# Nanobody substitutions against an EthD domain-containing protein

The target is an EthD domain-containing protein from Actinomycetes.

Target sequence: MIKMIVFNKKKRELSLEQYRDYYENVHAPLIRSLFPTVGAYRRNYVDRERTALTERNADMARDQDEFDSITEAFFEDWEAFEAFRNKNAEPSVRKRIVADEVNFLEPSAIRRYIVVPDGDSAWG

Starting nanobody, numbered sequentially along the chain: QVQLQESGGGLVQAGGSLRLSCAASGSLSNILLMGWYRQAPGKEREFVAGIMPDDFAFYADSVKGRFTISRDNDTVYLQMNSLKPEDTAVYYCAAYPLRVYGKKGYRRYWGQGTQVTVSS

The predicted pose of the binder on its target:
Amino acid sequence: MIKMIVFNKKKRELSLEQYRDYYENVHAPLIRSLFPTVGAYRRNYVDRERTALTERNADMARDQDEFDSITEAFFEDWEAFEAFRNKNAEPSVRKRIVADEVNFLEPSAIRRYIVVPDGDSAWG
Amino acid sequence: QVQLQESGGGLVQAGGSLRLSCAASGSLSNILLMGWYRQAPGKEREFVAGIMPDDFAFYADSVKGRFTISRDNDTVYLQMNSLKPEDTAVYYCAAYPLRVYGKKGYRRYWGQGTQVTVSS
Repeated sequence: MIKMIVFNKKKRELSLEQYRDYYENVHAPLIRSLFPTVGAYRRNYVDRERTALTERNADMARDQDEFDSITEAFFEDWEAFEAFRNKNAEPSVRKRIVADEVNFLEPSAIRRYIVVPDGDSAWG
Repeated sequence: QVQLQESGGGLVQAGGSLRLSCAASGSLSNILLMGWYRQAPGKEREFVAGIMPDDFAFYADSVKGRFTISRDNDTVYLQMNSLKPEDTAVYYCAAYPLRVYGKKGYRRYWGQGTQVTVSS
């Protein structure tokens, strides 16, 4: 019902492989453990080489700082989302999450949005 | 520089218990997380449990309430209770060197794995 999209940028020092490894094997399990009311929880990593083939990002030269991954989190309803918000507001939880983020991503570059659910198109 | 050796695997009936151990040697000051992962035949390796340097523990949904991760100095344990046939896998200990800034080539360390088989 409620979809949240998060854009993240890896720490410059990490390779994409190190970033993905940490996100998938440490951060994502930690987040899943802390927030049981999150439904589907998906991470998408930007394939920069193939993204360039779309030819829509005309200002590629201006943006060596493009985000590196897109996370999707789903909540069944507003109550589930509020439970997430309340848990995330607990000082010990928030401190734990921030301490983990600084190990692999740029916290100041995180952008988070609640989006309106939309329909899907299938290849027909 | 970190070496990991697992022990404690074996054959057990469903409902039984096992205790896995992972002894770490080498420099541990650069390790933030130690954890357990498992791989069943034909499946990808998956997270089971992790423990932070301050002993904060976290778990995969599939084992929460049944498994407990703990640490005593350089040894990490996984107490596995109420085992199910679905828990059958090779269990790997892992250690993450979190001080990767300016240190090229650092990767997570793996043990060799220990087999856990749960019969019905």

All structures and binding outcomes described here are predicted by computation, and none has been measured at the bench.

## F58I

The F58I mutant, altered in CDR2, scores far below the starting nanobody, our initial template. F58 lies against P29 and L30 on a target helix. Isoleucine keeps both and adds target S33, but over in CDR3, binder Y96 loses its hydrogen bond to target D21 and its packing on D21 and Y22. Trading a flat ring for a shorter, branched side chain may shift how the whole nanobody sits, at a cost that new contacts elsewhere do not repay.

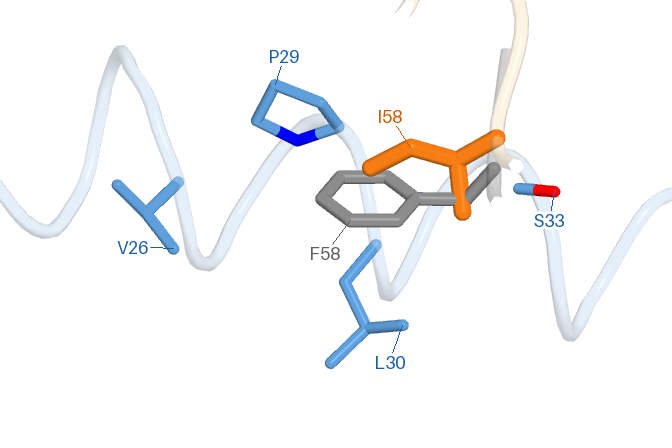
F58I beside target V26, P29, L30 and S33, with the old side chain in gray, the new one in orange and target residues in blue. Dashes in these pictures mark polar contacts in a single prediction; the text goes by what most predictions agree on, which may be fewer bonds.

## F58Y+Y101P

Pairing F58Y with Y101P in CDR3 gives a mutant that scores below the template. Y58 keeps a ring against target P29 and L30 and reaches S33, while binder Y96 stops packing against target D21. Position 101 has no stable contact before or after. The added hydroxyl may suit the nonpolar patch poorly, or proline may constrain the loop; the two effects cannot be separated here.

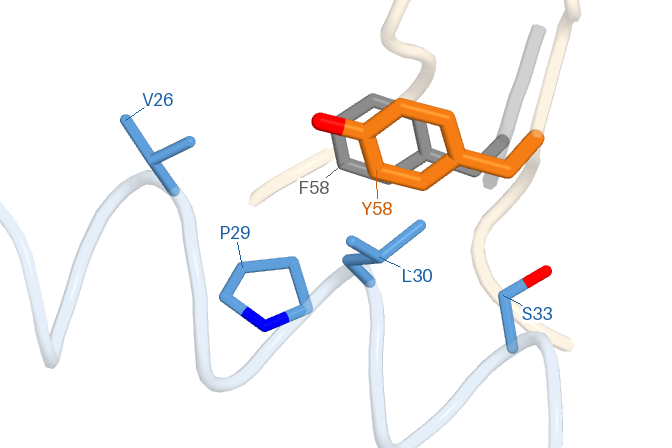
F58Y with target V26, P29, L30 and S33.

## F58V+Y59F

The CDR2 double mutant F58V+Y59F scores far below the template. Beforehand, F58 covers target P29 and L30, and Y59 only grazes target S33. The mutant cannot be placed reliably on the target, so there are no new contacts to read. Valine is plausibly too small to replace the ring, although losing the Y59 hydroxyl may contribute.

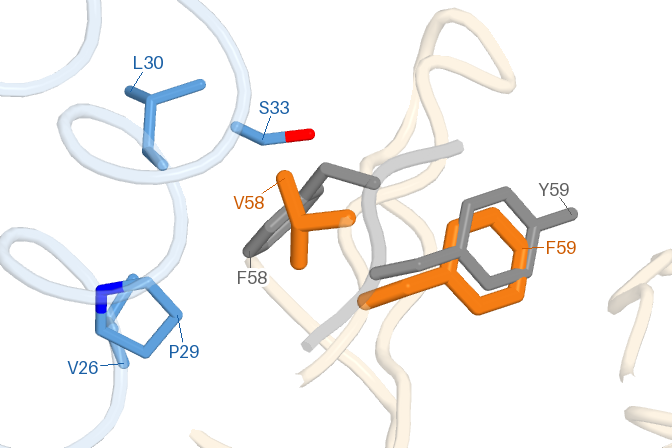
F58V+Y59F with target V26, P29, L30 and S33.

## F58L

On its own, F58L scores far below the template. Leucine retains target P29 and L30 and picks up S33, which also gains a hydrogen bond from the binder backbone at Y59. CDR3 suffers, however: Y96 no longer packs against target D21 and Y22, and the Y106 backbone loses its hydrogen bond to target Q18. Together with F58I, this suggests that hydrophobicity is not enough at 58 and that ring shape matters.

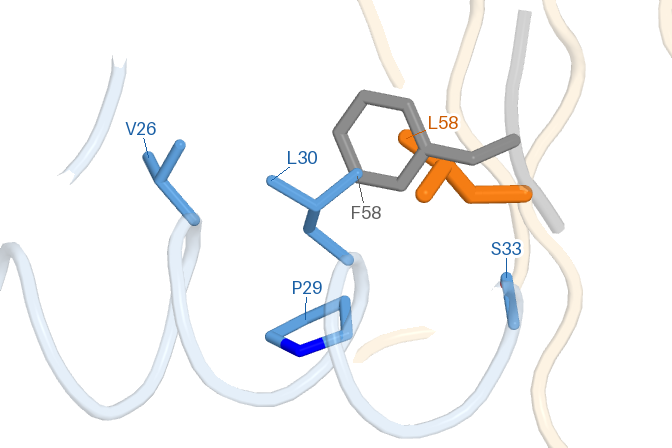
F58L with target V26, P29, L30 and S33.

## D54Q+Y106Q

With D54Q in CDR2 and Y106Q in CDR3, the mutant scores far below the template. D54 originally forms a salt bridge with target R96, and Y106 bonds to target Q18 through its backbone. No dependable binding geometry emerges for the mutant. Neutral glutamine cannot preserve a charge pair, which makes D54Q a reasonable suspect, but neither substitution is tested alone.

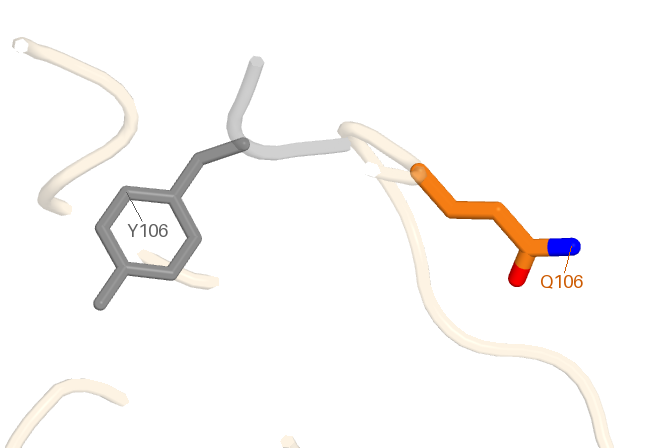
Y106Q, with the mutant laid onto the earlier design's pose and no target residue near enough to draw.

## F58I+L98P

F58I combined with L98P in CDR3 scores below the template. I58 again adds target S33 to P29 and L30. L98 only brushes target N103, and proline makes no lasting contact. Binder R99 also comes close to target K11, a potentially repulsive pairing of positive charges. The drop is smaller than for F58I alone and binder Y96 keeps its contacts, so proline may partly offset the loss of the ring.

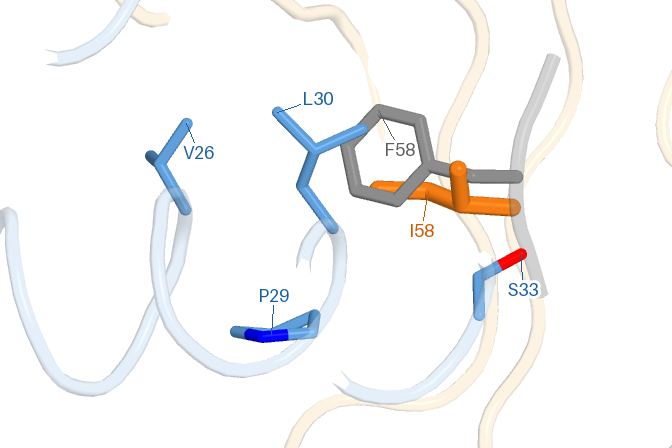
F58I with target V26, P29, L30 and S33.

## Y96M

The CDR3 substitution Y96M scores far below the template. Tyrosine hydrogen-bonds to target D21 and nestles against D21, Y22 and V26, whereas methionine scarcely reaches V26. The bond between the binder's Y106 backbone and target Q18 goes too. This partly polar, partly hydrophobic surface seems to need what tyrosine offers and a flexible thioether lacks: a broad ring tipped with a hydrogen-bond donor.

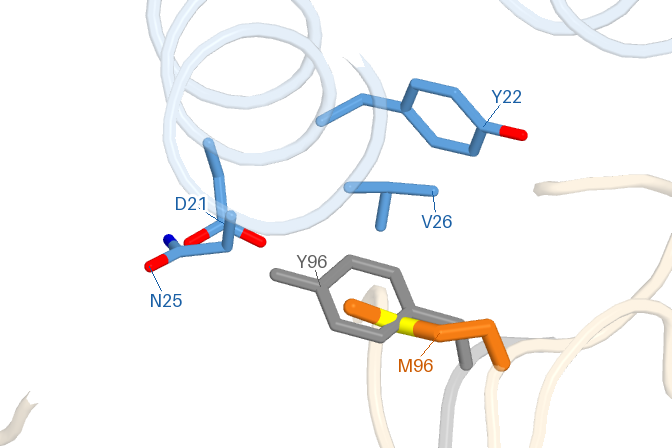
Y96M with target D21, Y22, N25 and V26.

## L33F

The L33F mutant, altered in CDR1, scores above the template. Both side chains rest on target V26, and binder F58 now extends its contacts to target S33, with nothing lost elsewhere. The larger ring probably covers the nonpolar valine more fully. L33F is carried forward, and this mutant becomes the template.

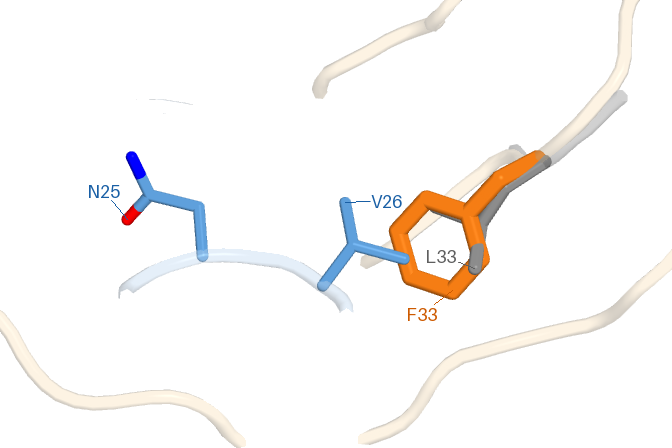
L33F with target N25 and V26.

## F58Q

F58Q scores far below the new template. The phenylalanine it replaces spans target P29, L30 and S33, and with glutamine the nanobody's placement becomes uncertain. A flexible, polar amide is presumably a poor partner for proline and leucine, though there is no reliable complex in which to check.

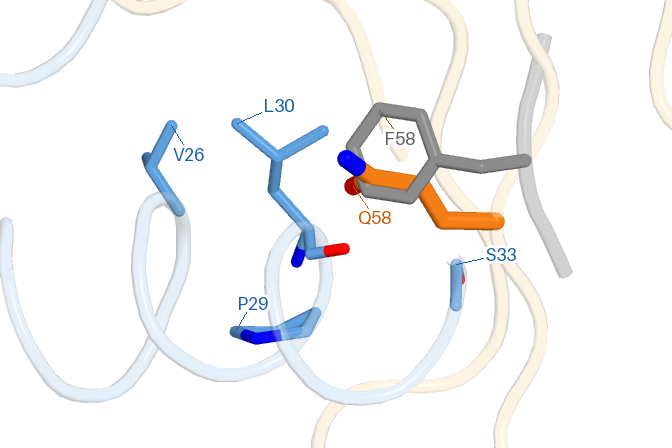
F58Q with target V26, P29, L30 and S33.

## M52I+F58Y

Together, the CDR2 substitutions M52I+F58Y score below the template. M52 skims target V26, L30, R96 and D100, while I52 settles onto L30. Y58 keeps the phenylalanine's contacts and adds a hydrogen bond to the backbone of target V26. However, the salt bridge from binder D54 to target R96 disappears. That loss may outweigh the local gains, and either substitution could be responsible.

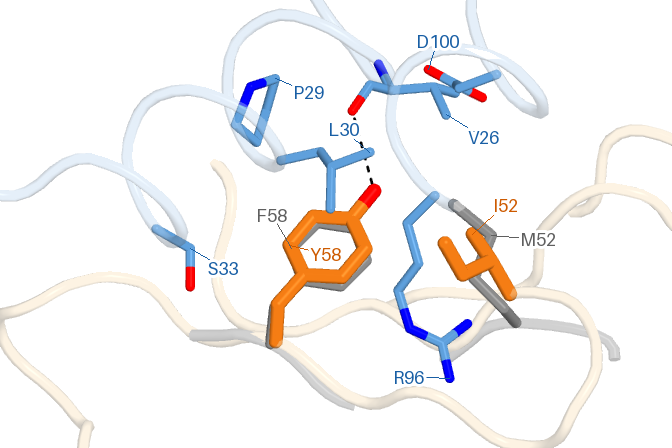
M52I+F58Y with target V26, P29, L30, S33, R96 and D100.

## F58S+R108Y

A mutant carrying F58S and, in CDR3, R108Y scores far below the template. It gives up both the ring over target P29, L30 and S33 and the arginine that pairs with target D21, and it has no trustworthy docked arrangement. Given the other results at 58, small, polar serine is the likelier cause, but a cost from Y108 cannot be excluded.

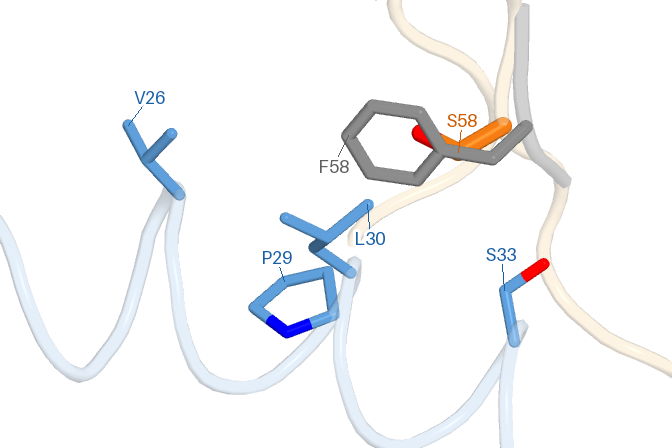
F58S with target V26, P29, L30 and S33, the mutant laid onto the earlier design's pose.

## Y101F

Y101F, in CDR3, scores about level with the template and is not kept. Y101 makes only glancing contact with target E13, and F101 has no consistent partner. The hydroxyl appears to contribute little in this template.

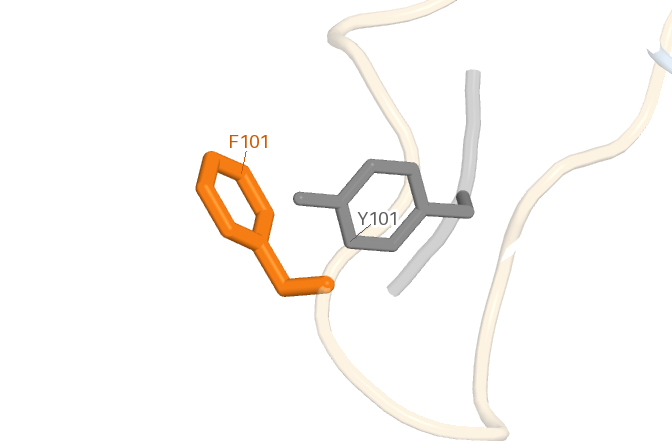
Y101F, with the old binder laid onto the new pose and no target residue near enough to draw.

## F33N+Y101R

The F33N+Y101R mutant scores below the template. Asparagine still touches target V26, and R101, replacing a marginal contact with target E13, finds no stable partner. Binder Y96 gains packing on target N25 but loses its hydrogen bond to D21. A small amide probably covers V26 less well than a ring, consistent with L33F, although the added charge at 101 could also matter.

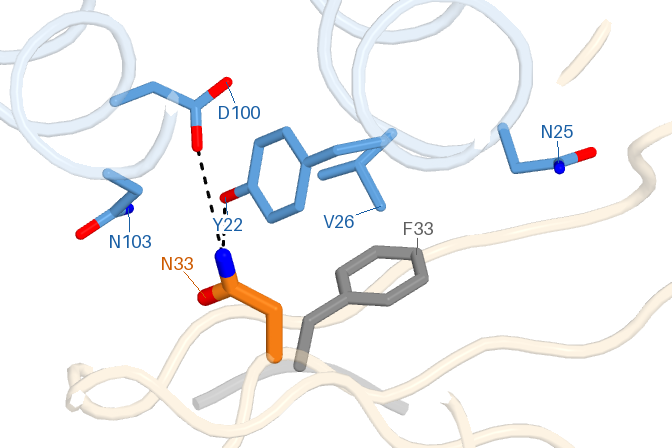
F33N with target Y22, N25, V26, D100 and N103.

## Y106F+R108N

The CDR3 pair Y106F+R108N scores above the template. Y106 leans on target L14 in the template, whereas F106 has no persistent contact. R108 packs against target D21 and forms a salt bridge with it, and N108 replaces these with a hydrogen bond. The contacts do not explain the gain, and neither substitution can take the credit alone. Both are carried forward into the template.

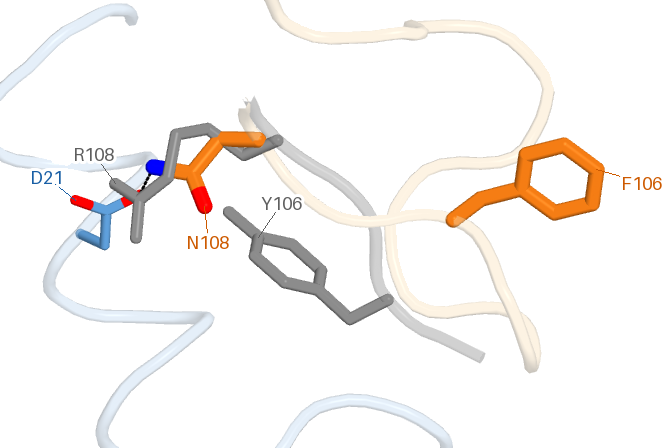
Y106F+R108N with target D21, the old binder laid onto the new pose.

## L32I+F58I

L32I in CDR1, joined with F58I, scores below the updated template. L32 has no regular partner in this template, while I32 reaches target Y22 and N103. I58 touches the same target residues as F58, and binder M52 gains target L30. Extra contacts again fail to bring an improvement, probably because the ring at 58 is missing, though the effect of L32I alone is unknown.

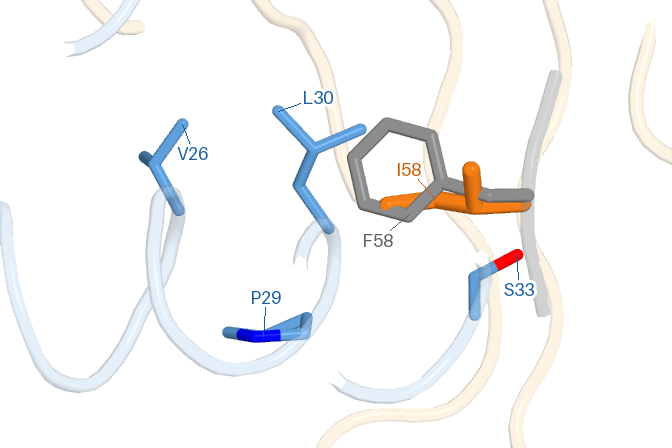
F58I with target V26, P29, L30 and S33.

## L33F+Y106F+R108N

The best design overall carries L33F+Y106F+R108N. It scores above the starting nanobody, and its interface is predicted with confidence.

Final sequence: QVQLQESGGGLVQAGGSLRLSCAASGSLSNILFMGWYRQAPGKEREFVAGIMPDDFAFYADSVKGRFTISRDNDTVYLQMNSLKPEDTAVYYCAAYPLRVYGKKGFRNYWGQGTQVTVSS

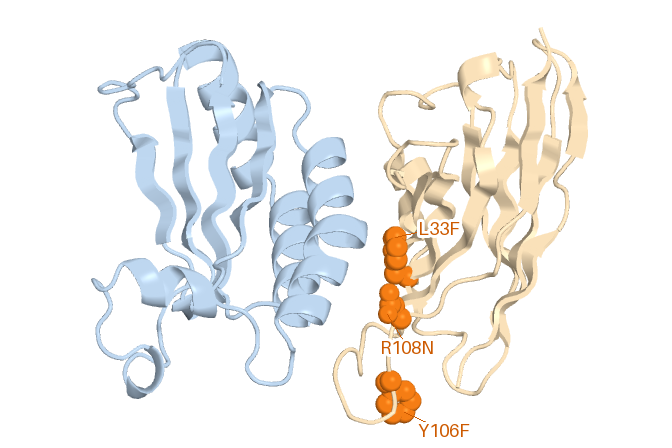
The whole final complex, with the target in pale blue, the binder in pale orange and the side chains from L33F+Y106F+R108N as orange spheres.

## What this target wants from a binder

The predictions favor aromatic side chains along the target's helical surface from D21 to S33. Single substitutions give the clearest evidence: phenylalanine at binder position 58 over target P29, L30 and S33, tyrosine at 96 against target D21, Y22 and V26, and phenylalanine at 33 on target V26.

Around these rings, the favored design keeps acidic D54 opposite target R96 and a hydrogen-bonding N108 at target D21; alongside F106, position 108 needs no positive charge. Framework Y37 and F47 meet target N25 and P29 respectively, and binder F56 lies on target L30 and R96, though these positions are untested. In the final model, binder L98 also packs against target Y22 and N103, and binder Y101 engages target L14, Y22 and the Q18 backbone, so its earlier tolerance of change may no longer hold.

The predictions argue against aliphatic or polar replacements at 58, where even tyrosine scores below the template in both pairings tried, and against methionine at 96. More tentatively, they disfavor neutralizing D54 or making position 33 polar. Added contacts do not by themselves improve predicted binding, particularly when binder Y96 or D54 loses a partner in exchange.